Scientist: How does a small protein hold on to a surface where greasy side chains lie among charged ones? That is the problem at this mostly helical site on recombination protein RecR from Prochlorococcus marinus.

The target sequence is: MIDQFERLPGIGPRTAQRLALHLLRQPEDQIRAFAEALLAARSQVGQCQTCFHLSAEPLCDICRDGTRCDQLLCVVADSRDLLALERTREYKGRYHVLGGLISPMDGIGPDMLQIPSLIQRVDRDGISEVILALTPSVEGDTTSLYLARLLKPFTQVSRIAYGLPVGSELEYADEVTLTRALEGRRAMQ

The starting minibinder, of 72 residues, is: GKKISYAEYLFQVGDPKLMKEFNALKKKYPNESNDYLVRSLGFLIELGLIDDQELYDRWMKFKNEYERLYLR

Predicted complex (target, then binder):
Amino acid sequence: MIDQFERLPGIGPRTAQRLALHLLRQPEDQIRAFAEALLAARSQVGQCQTCFHLSAEPLCDICRDGTRCDQLLCVVADSRDLLALERTREYKGRYHVLGGLISPMDGIGPDMLQIPSLIQRVDRDGISEVILALTPSVEGDTTSLYLARLLKPFTQVSRIAYGLPVGSELEYADEVTLTRALEGRRAMQ
Amino acid sequence: GKKISYAEYLFQVGDPKLMKEFNALKKKYPNESNDYLVRSLGFLIELGLIDDQELYDRWMKFKNEYERLYLR
Repeated sequence: MIDQFERLPGIGPRTAQRLALHLLRQPEDQIRAFAEALLAARSQVGQCQTCFHLSAEPLCDICRDGTRCDQLLCVVADSRDLLALERTREYKGRYHVLGGLISPMDGIGPDMLQIPSLIQRVDRDGISEVILALTPSVEGDTTSLYLARLLKPFTQVSRIAYGLPVGSELEYADEVTLTRALEGRRAMQ
Repeated sequence: GKKISYAEYLFQVGDPKLMKEFNALKKKYPNESNDYLVRSLGFLIELGLIDDQELYDRWMKFKNEYERLYLR
């Protein structure tokens, strides 16, 4: 049990032990319900046919939502980033989930991601703007450059601005964060 | 061991143009390992994301020599 929790991202040995001991103190029927929920989710949840977001249905709730702007497409690496942007309740367009980022270390090239489907979708559906919401890392920057090069003949391409967290102090920001914030500066009106 | 990293080989060879590009990446991503950045540079060049034929030719010569020496 502990070893299985340790395989999860962001879970170290101490946290894995705490989770395992907590579960072992629960009633057996509660443990069975947890295990059955995991198995059911894994078997019932697939990928949205259009955007590849996690979905129990052929189209996810976002792709089915007729109130959304169908001319804006936000590109994210995975469903977690989609859910984070949805929590703002400020984005009115739709999404495309790549399933990862181009990564030389992991041997992940463009053909291993939902990039061909993105290009086809942008061209077929007449998307007017693609917003790249990819982390400012080597992988995210590489993927953003690759996508921008491929998409510019078909649509406007923009990238989400990265800045300092609200309430942060400049002296404590890491060097990469400050560089990105300066690069993303805008003229005051 | 018997083989060295791409970064260690780059520092031994010292190709000025490849070193210039590596240093630019290191400045941009100071917390990434040197080997990761050299591998990433190669990936950017081979994908055609840096429009510089001389840089491409230097990288390919460097990569082929590394593979001949350490991966054959």

Colleague: It has to cover nonpolar groups without stranding charges away from water. All the structures and outcomes here are computed predictions, untested by experiment. At the start, the binder's third helix sets Tyr36, Phe43, Leu44 and Leu47 against the target, flanked by loop residues Tyr29, Pro30, Gly48 and Leu49. Every residue we discuss numbered above 100 is the target's.

Scientist: Characterise the binding outcome of the first candidate, K28Q with L44K.

Colleague: Predicted binding improves slightly, and both replacements are carried forward. Position 28, in the second helix, only grazes target Asp141, Val176 and Arg180 as either residue. Lys44 rests against target Thr142, as leucine does. These contacts don't explain the gain, and neither replacement can be credited alone.

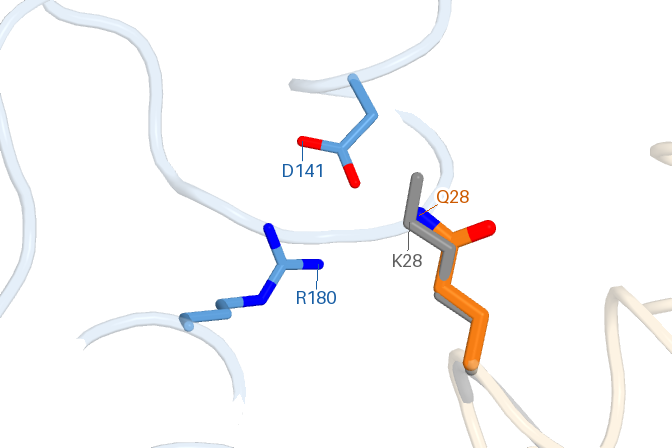
K28Q near target Asp141 and Arg180, with the old side chain gray, the new one orange and target residues blue. Each close-up shows one of several predicted models, with close polar atoms joined by dashes; the text goes by what most predictions agree on, which may be fewer bonds.

Scientist: Is P30S deleterious to binding?

Colleague: No, it is predicted to be neutral, and Pro30 stays. The loop proline lies against target Val176, whereas serine only brushes Val176 and Glu175. Binder Gly48 loses its backbone hydrogen bond to Arg149, but Leu47 gains packing with Ile102 and Leu49 with Arg149, which may compensate.

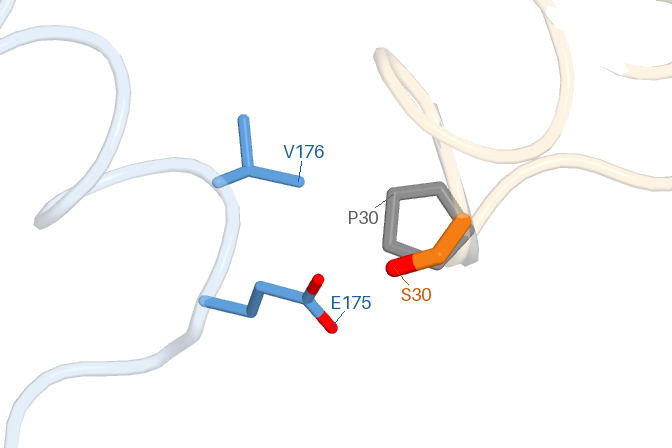
P30S beside target Glu175 and Val176.

Scientist: Describe how the L47E candidate binds compared with the best design so far.

Colleague: It is expected to bind about equally, so it isn't kept. In the best design so far, Leu47 meets target Pro110. Glutamate instead leans on Tyr146, and its backbone bonds to Arg149. Meanwhile binder Tyr36 swaps its hydrogen bond from Glu139 to Asp106, so this looks like an even trade.

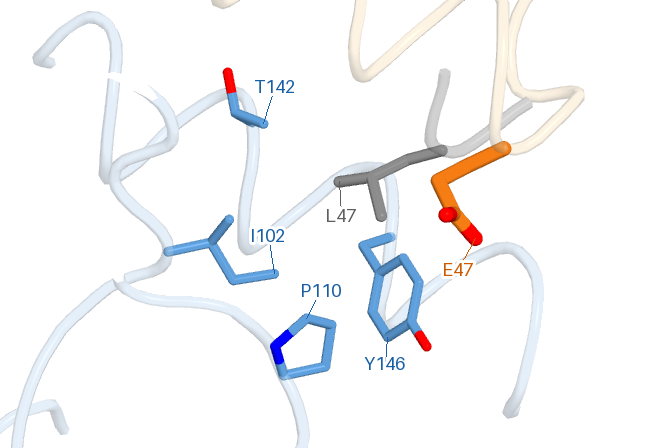
L47E with target Ile102, Pro110, Thr142 and Tyr146.

Scientist: I'm deciding whether to order the candidate with Q28I, R39L and L47W. Does it bind better or worse?

Colleague: Worse; predicted binding drops. Ile28 remains peripheral. Leu39, in the third helix, settles against target Pro104 and Met105, which arginine hardly reaches, and Trp47 trades Pro110 for Tyr146 and a backbone bond to Arg149. However, the hydrogen bonds from binder Tyr36 to Glu139 and Gly48 to Arg149 disappear. The blame can't be assigned to one replacement.

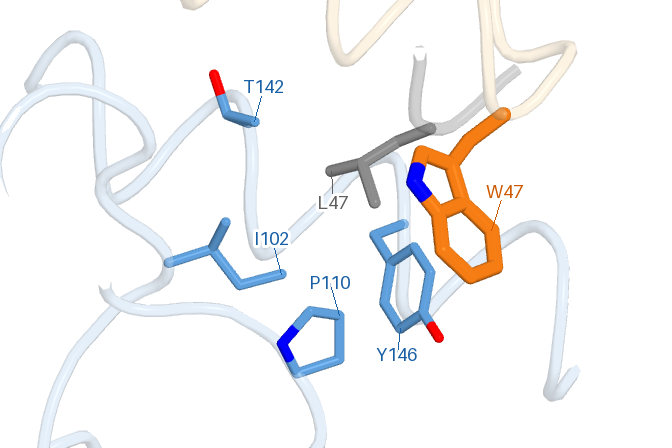
L47W with target Ile102, Pro110, Thr142 and Tyr146.

Scientist: What is the binding outcome of S40M?

Colleague: Impaired binding, by the prediction. Ser40, in the third helix, sits just within reach of target Pro104 and Val138. With methionine the binder can't be placed reliably. A long side chain may crowd this spot, though that is an inference.

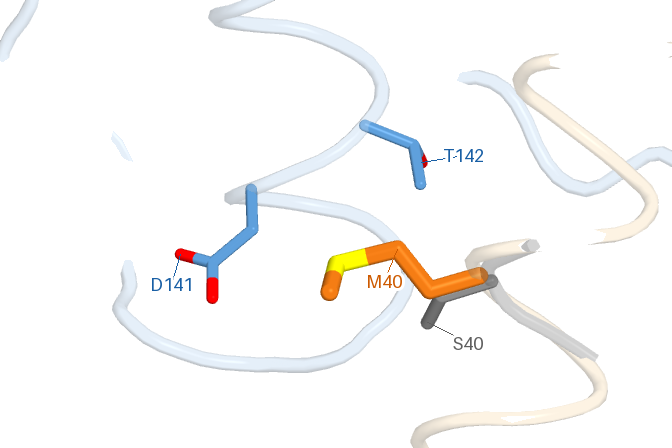
S40M near target Asp141 and Thr142, with the old binder laid onto the new pose.

Scientist: Is S40V deleterious?

Colleague: Yes, slightly, in the prediction, so serine stays. Valine fits against target Val138 more fully, but binder Tyr29 loses its contact with Ser137 and Leu49 its contact with Leu145. The local gain may come at the expense of the flanking loops.

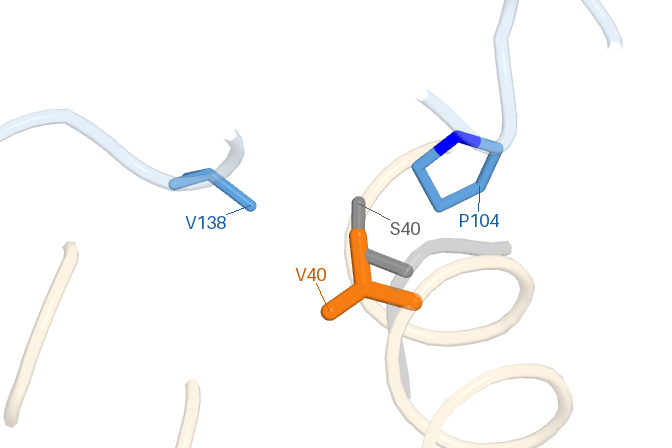
S40V beside target Pro104 and Val138.

Scientist: How does L47F bind compared with the best design so far?

Colleague: It is modelled to bind more weakly. Position 47 moves from target Pro110 to Tyr146, and binder Phe43 picks up Pro110, Thr142 and Tyr146, while Tyr29 loses Ser137. The added packing doesn't explain a decline.

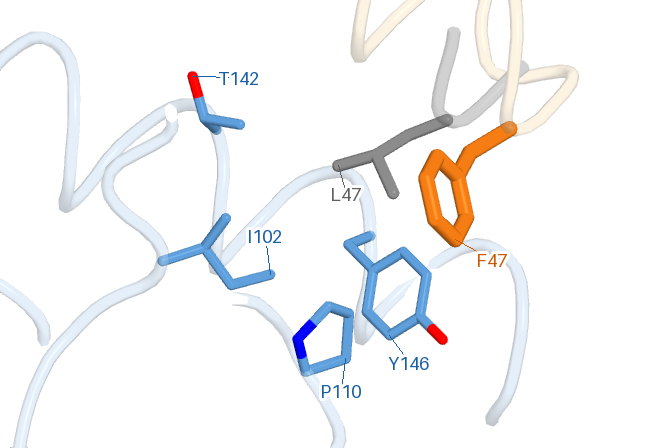
L47F with target Ile102, Pro110, Thr142 and Tyr146.

Scientist: Suppose I order S40V, K44M and I50F together. Is binding better or worse?

Colleague: Neither; predicted binding is about the same, and none is kept. Val40 nestles against target Pro104 and Val138, but Met44 only skims Thr142 and Leu145, giving up lysine's closer contact with Thr142. Loop position 50 makes no lasting contact as either residue.

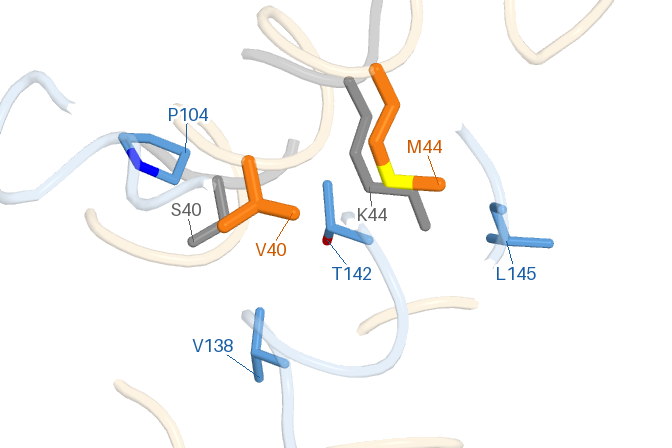
S40V and K44M with target Pro104, Val138, Thr142 and Leu145.

Scientist: Characterise the outcome of S40V, K44L and L47N together.

Colleague: Predicted binding improves, and all three are carried forward. Val40 engages target Pro104 and Val138, the restored Leu44 lightly touches Thr142 and Leu145, and Asn47 lies on Tyr146 rather than Pro110. Binder Phe43 spreads onto Pro110, Thr142 and Tyr146. It does that with L47F too, so the spread alone is no explanation, and the credit belongs to the combination.

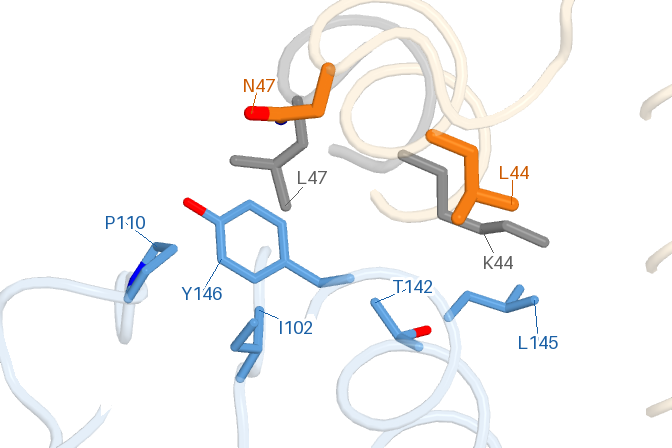
L47N and K44L with target Ile102, Pro110, Thr142, Leu145 and Tyr146.

Scientist: Is the combination of E32Y, N47L and G48Y deleterious?

Colleague: Yes, it is predicted to be severely so. Beforehand, binder loop residue Glu32 rests on target Val138, Asn47 meets Tyr146, and the Gly48 backbone bonds to Arg149. Afterwards there is no trustworthy arrangement of the complex. Glycine permits loop shapes that tyrosine resists, but any of the three could be responsible.

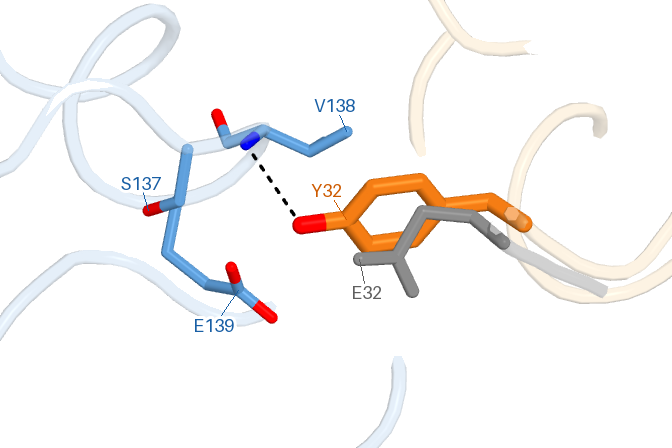
E32Y near target Ser137, Val138 and Glu139.

Scientist: Describe how Q28F, D35T and N47L together compare with the best design so far.

Colleague: That candidate is expected to bind far more weakly. It alters the peripheral Gln28, the third helix's Asp35, which lies against target Met105, and Asn47 on Tyr146. Its own placement is too uncertain to read. It shares N47L with the previous candidate, which casts suspicion on that replacement without isolating it.

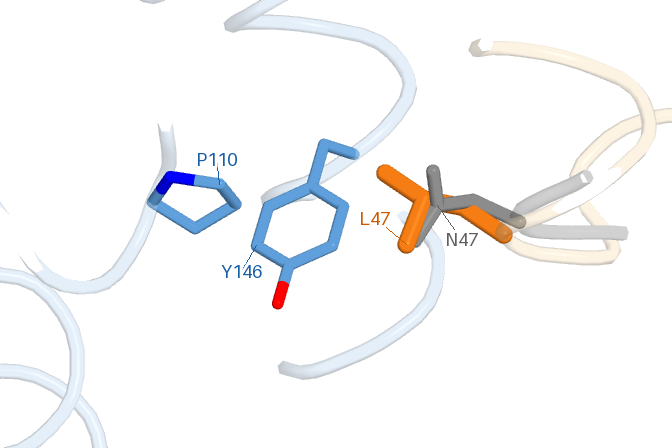
N47L beside target Pro110 and Tyr146.

Scientist: I'm considering ordering D35M. Does it bind better or worse?

Colleague: Neither; computed binding is about the same, so Asp35 stays. Both side chains lie against target Met105, and making this contact greasier brings no evident benefit.

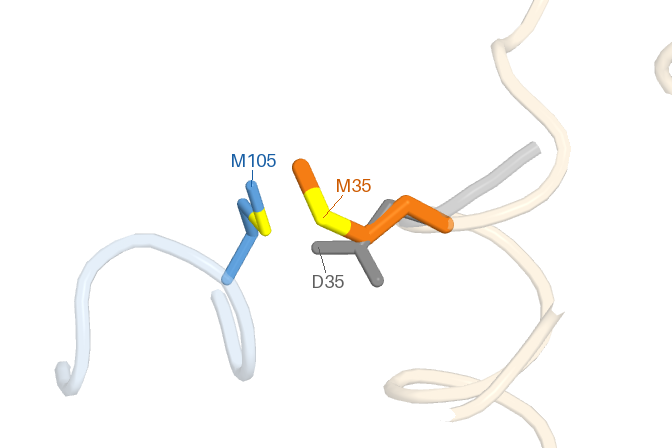
D35M beside target Met105.

Scientist: What is the binding outcome of L49Q?

Colleague: Predicted binding is greatly impaired. Leu49 sits against target Leu145, Tyr146 and Arg149, whereas the glutamine candidate has no dependable bound position. This is a single replacement, so the loss traces to position 49. Probably a polar amide pays to shed water on this largely nonpolar patch and gets little back.

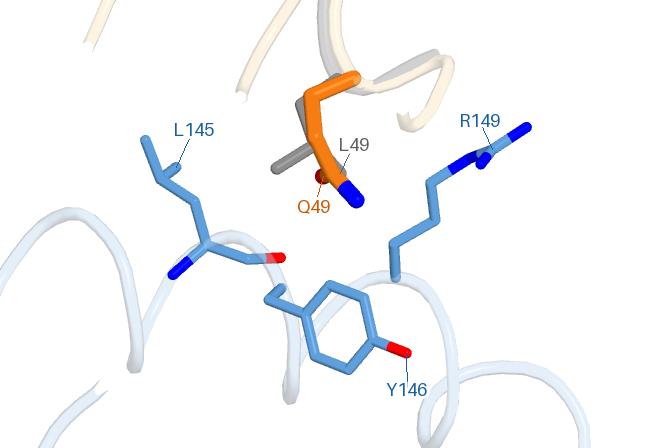
L49Q with target Leu145, Tyr146 and Arg149.

Scientist: Is Y36I deleterious?

Colleague: No, it is predicted to be highly advantageous, and it is carried forward. Tyr36 contacts target Met105, Val138 and Glu139, with a hydrogen bond to the last. Isoleucine keeps only Met105, and binder Glu32 now sits near the like-charged Glu139. Those contacts don't account for the gain. Perhaps removing the bulky ring lets the helix seat more comfortably.

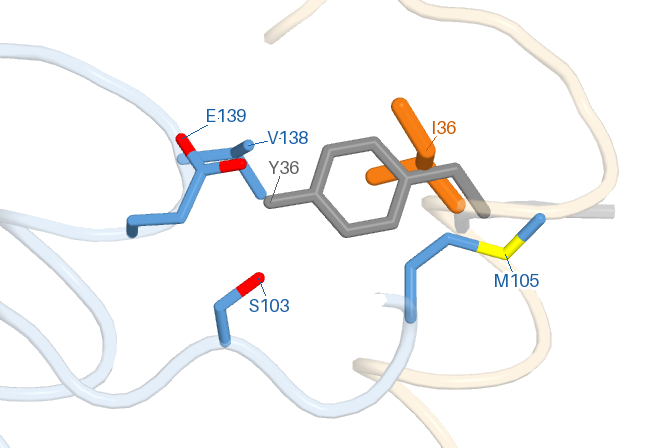
Y36I with target Ser103, Met105, Val138 and Glu139.

Scientist: How does I36K bind compared with the best design so far?

Colleague: Slightly more tightly, as modelled, so Lys36 is kept. It preserves isoleucine's contact with target Met105 and adds a salt bridge to Glu139. Lysine plausibly suits both neighbours, offering a hydrocarbon stem to the methionine and a positive tip to the glutamate.

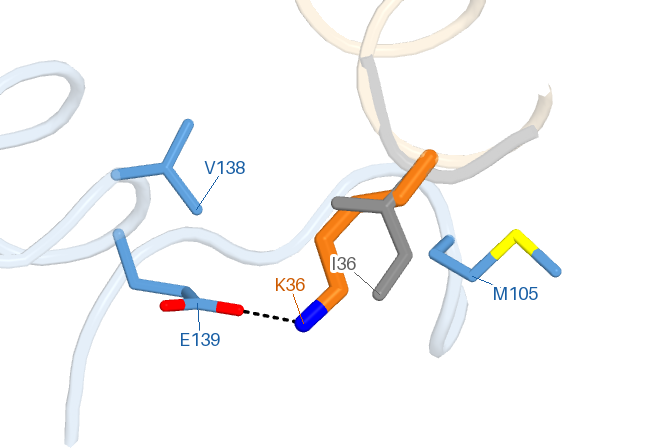
I36K with target Met105, Val138 and Glu139.

Scientist: If I order A24K with I50F, should I expect better or worse binding?

Colleague: Neither; the prediction is about the same, and they aren't kept. Position 24, in the second helix, and loop position 50 have no consistent contact with the target before or after. Binder Leu49 loses its packing with Tyr146, at no apparent cost.

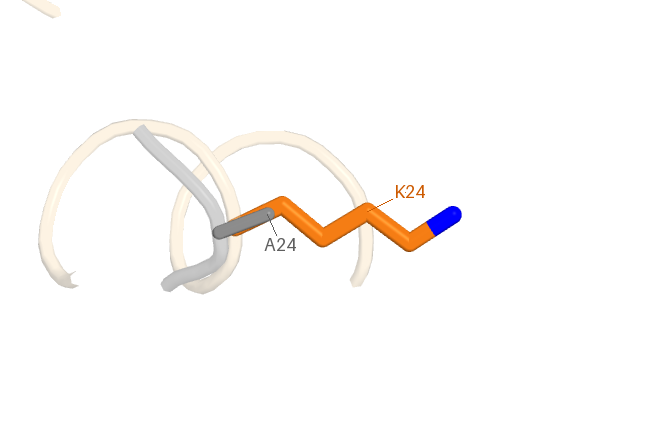
A24K on the binder, with no target residue close enough to be drawn.

Scientist: Characterise the outcome of K36I with L49V.

Colleague: Predicted binding is essentially unchanged, so Lys36 and Leu49 stay. Ile36 retains target Met105 but gives up the salt bridge, while binder Glu32 is no longer close to Glu139. Val49 covers Leu145, Tyr146 and Arg149 as leucine does, suggesting that a smaller nonpolar side chain is tolerated, at least in this pairing.

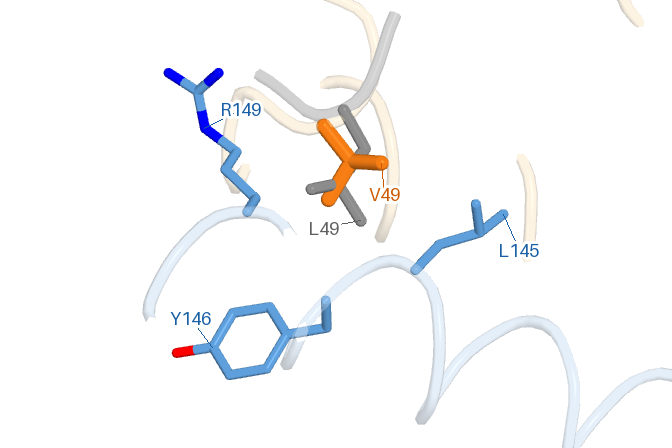
L49V with target Leu145, Tyr146 and Arg149.

Scientist: Which candidate ranks highest overall?

Colleague: The one produced by I36K. It differs from the start by K28Q, Y36K, S40V and L47N, has a confidently modelled interface, and is predicted to bind far better.

Its sequence is: GKKISYAEYLFQVGDPKLMKEFNALKKQYPNESNDKLVRVLGFLIENGLIDDQELYDRWMKFKNEYERLYLR

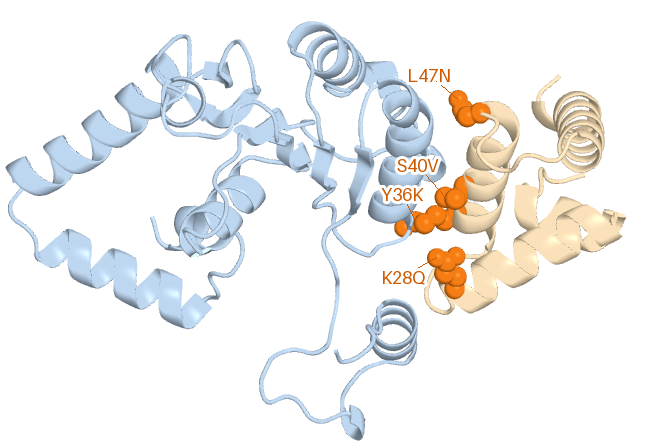
The whole final complex, with the target pale blue, the binder pale orange and side chains that differ from the start as orange spheres.

Scientist: So what does this target want from a binder?

Colleague: The predictions favor a third helix that covers the nonpolar surface, with aromatic Phe43 spanning target Ile102, Pro104, Pro110, Thr142 and Tyr146, and Asp35 and Arg39 lying against Met105. Compact Val40, Leu44 and Asn47 are favored as a set. At 36, isoleucine does much better than tyrosine, and lysine slightly better again, probably by pairing with Glu139.

In the loops, they favor a nonpolar side chain at 49 against target Leu145, Tyr146 and Arg149. Gly48 and Tyr29 supply hydrogen bonds to Arg149 and Asp141 respectively, though like Phe43 neither is varied alone. They argue against glutamine at 49, methionine at 40 and aromatic rings at 47, and for caution in changing Asn47 or Gly48. Extra hydrophobic bulk alone is no reliable route to better predicted binding here.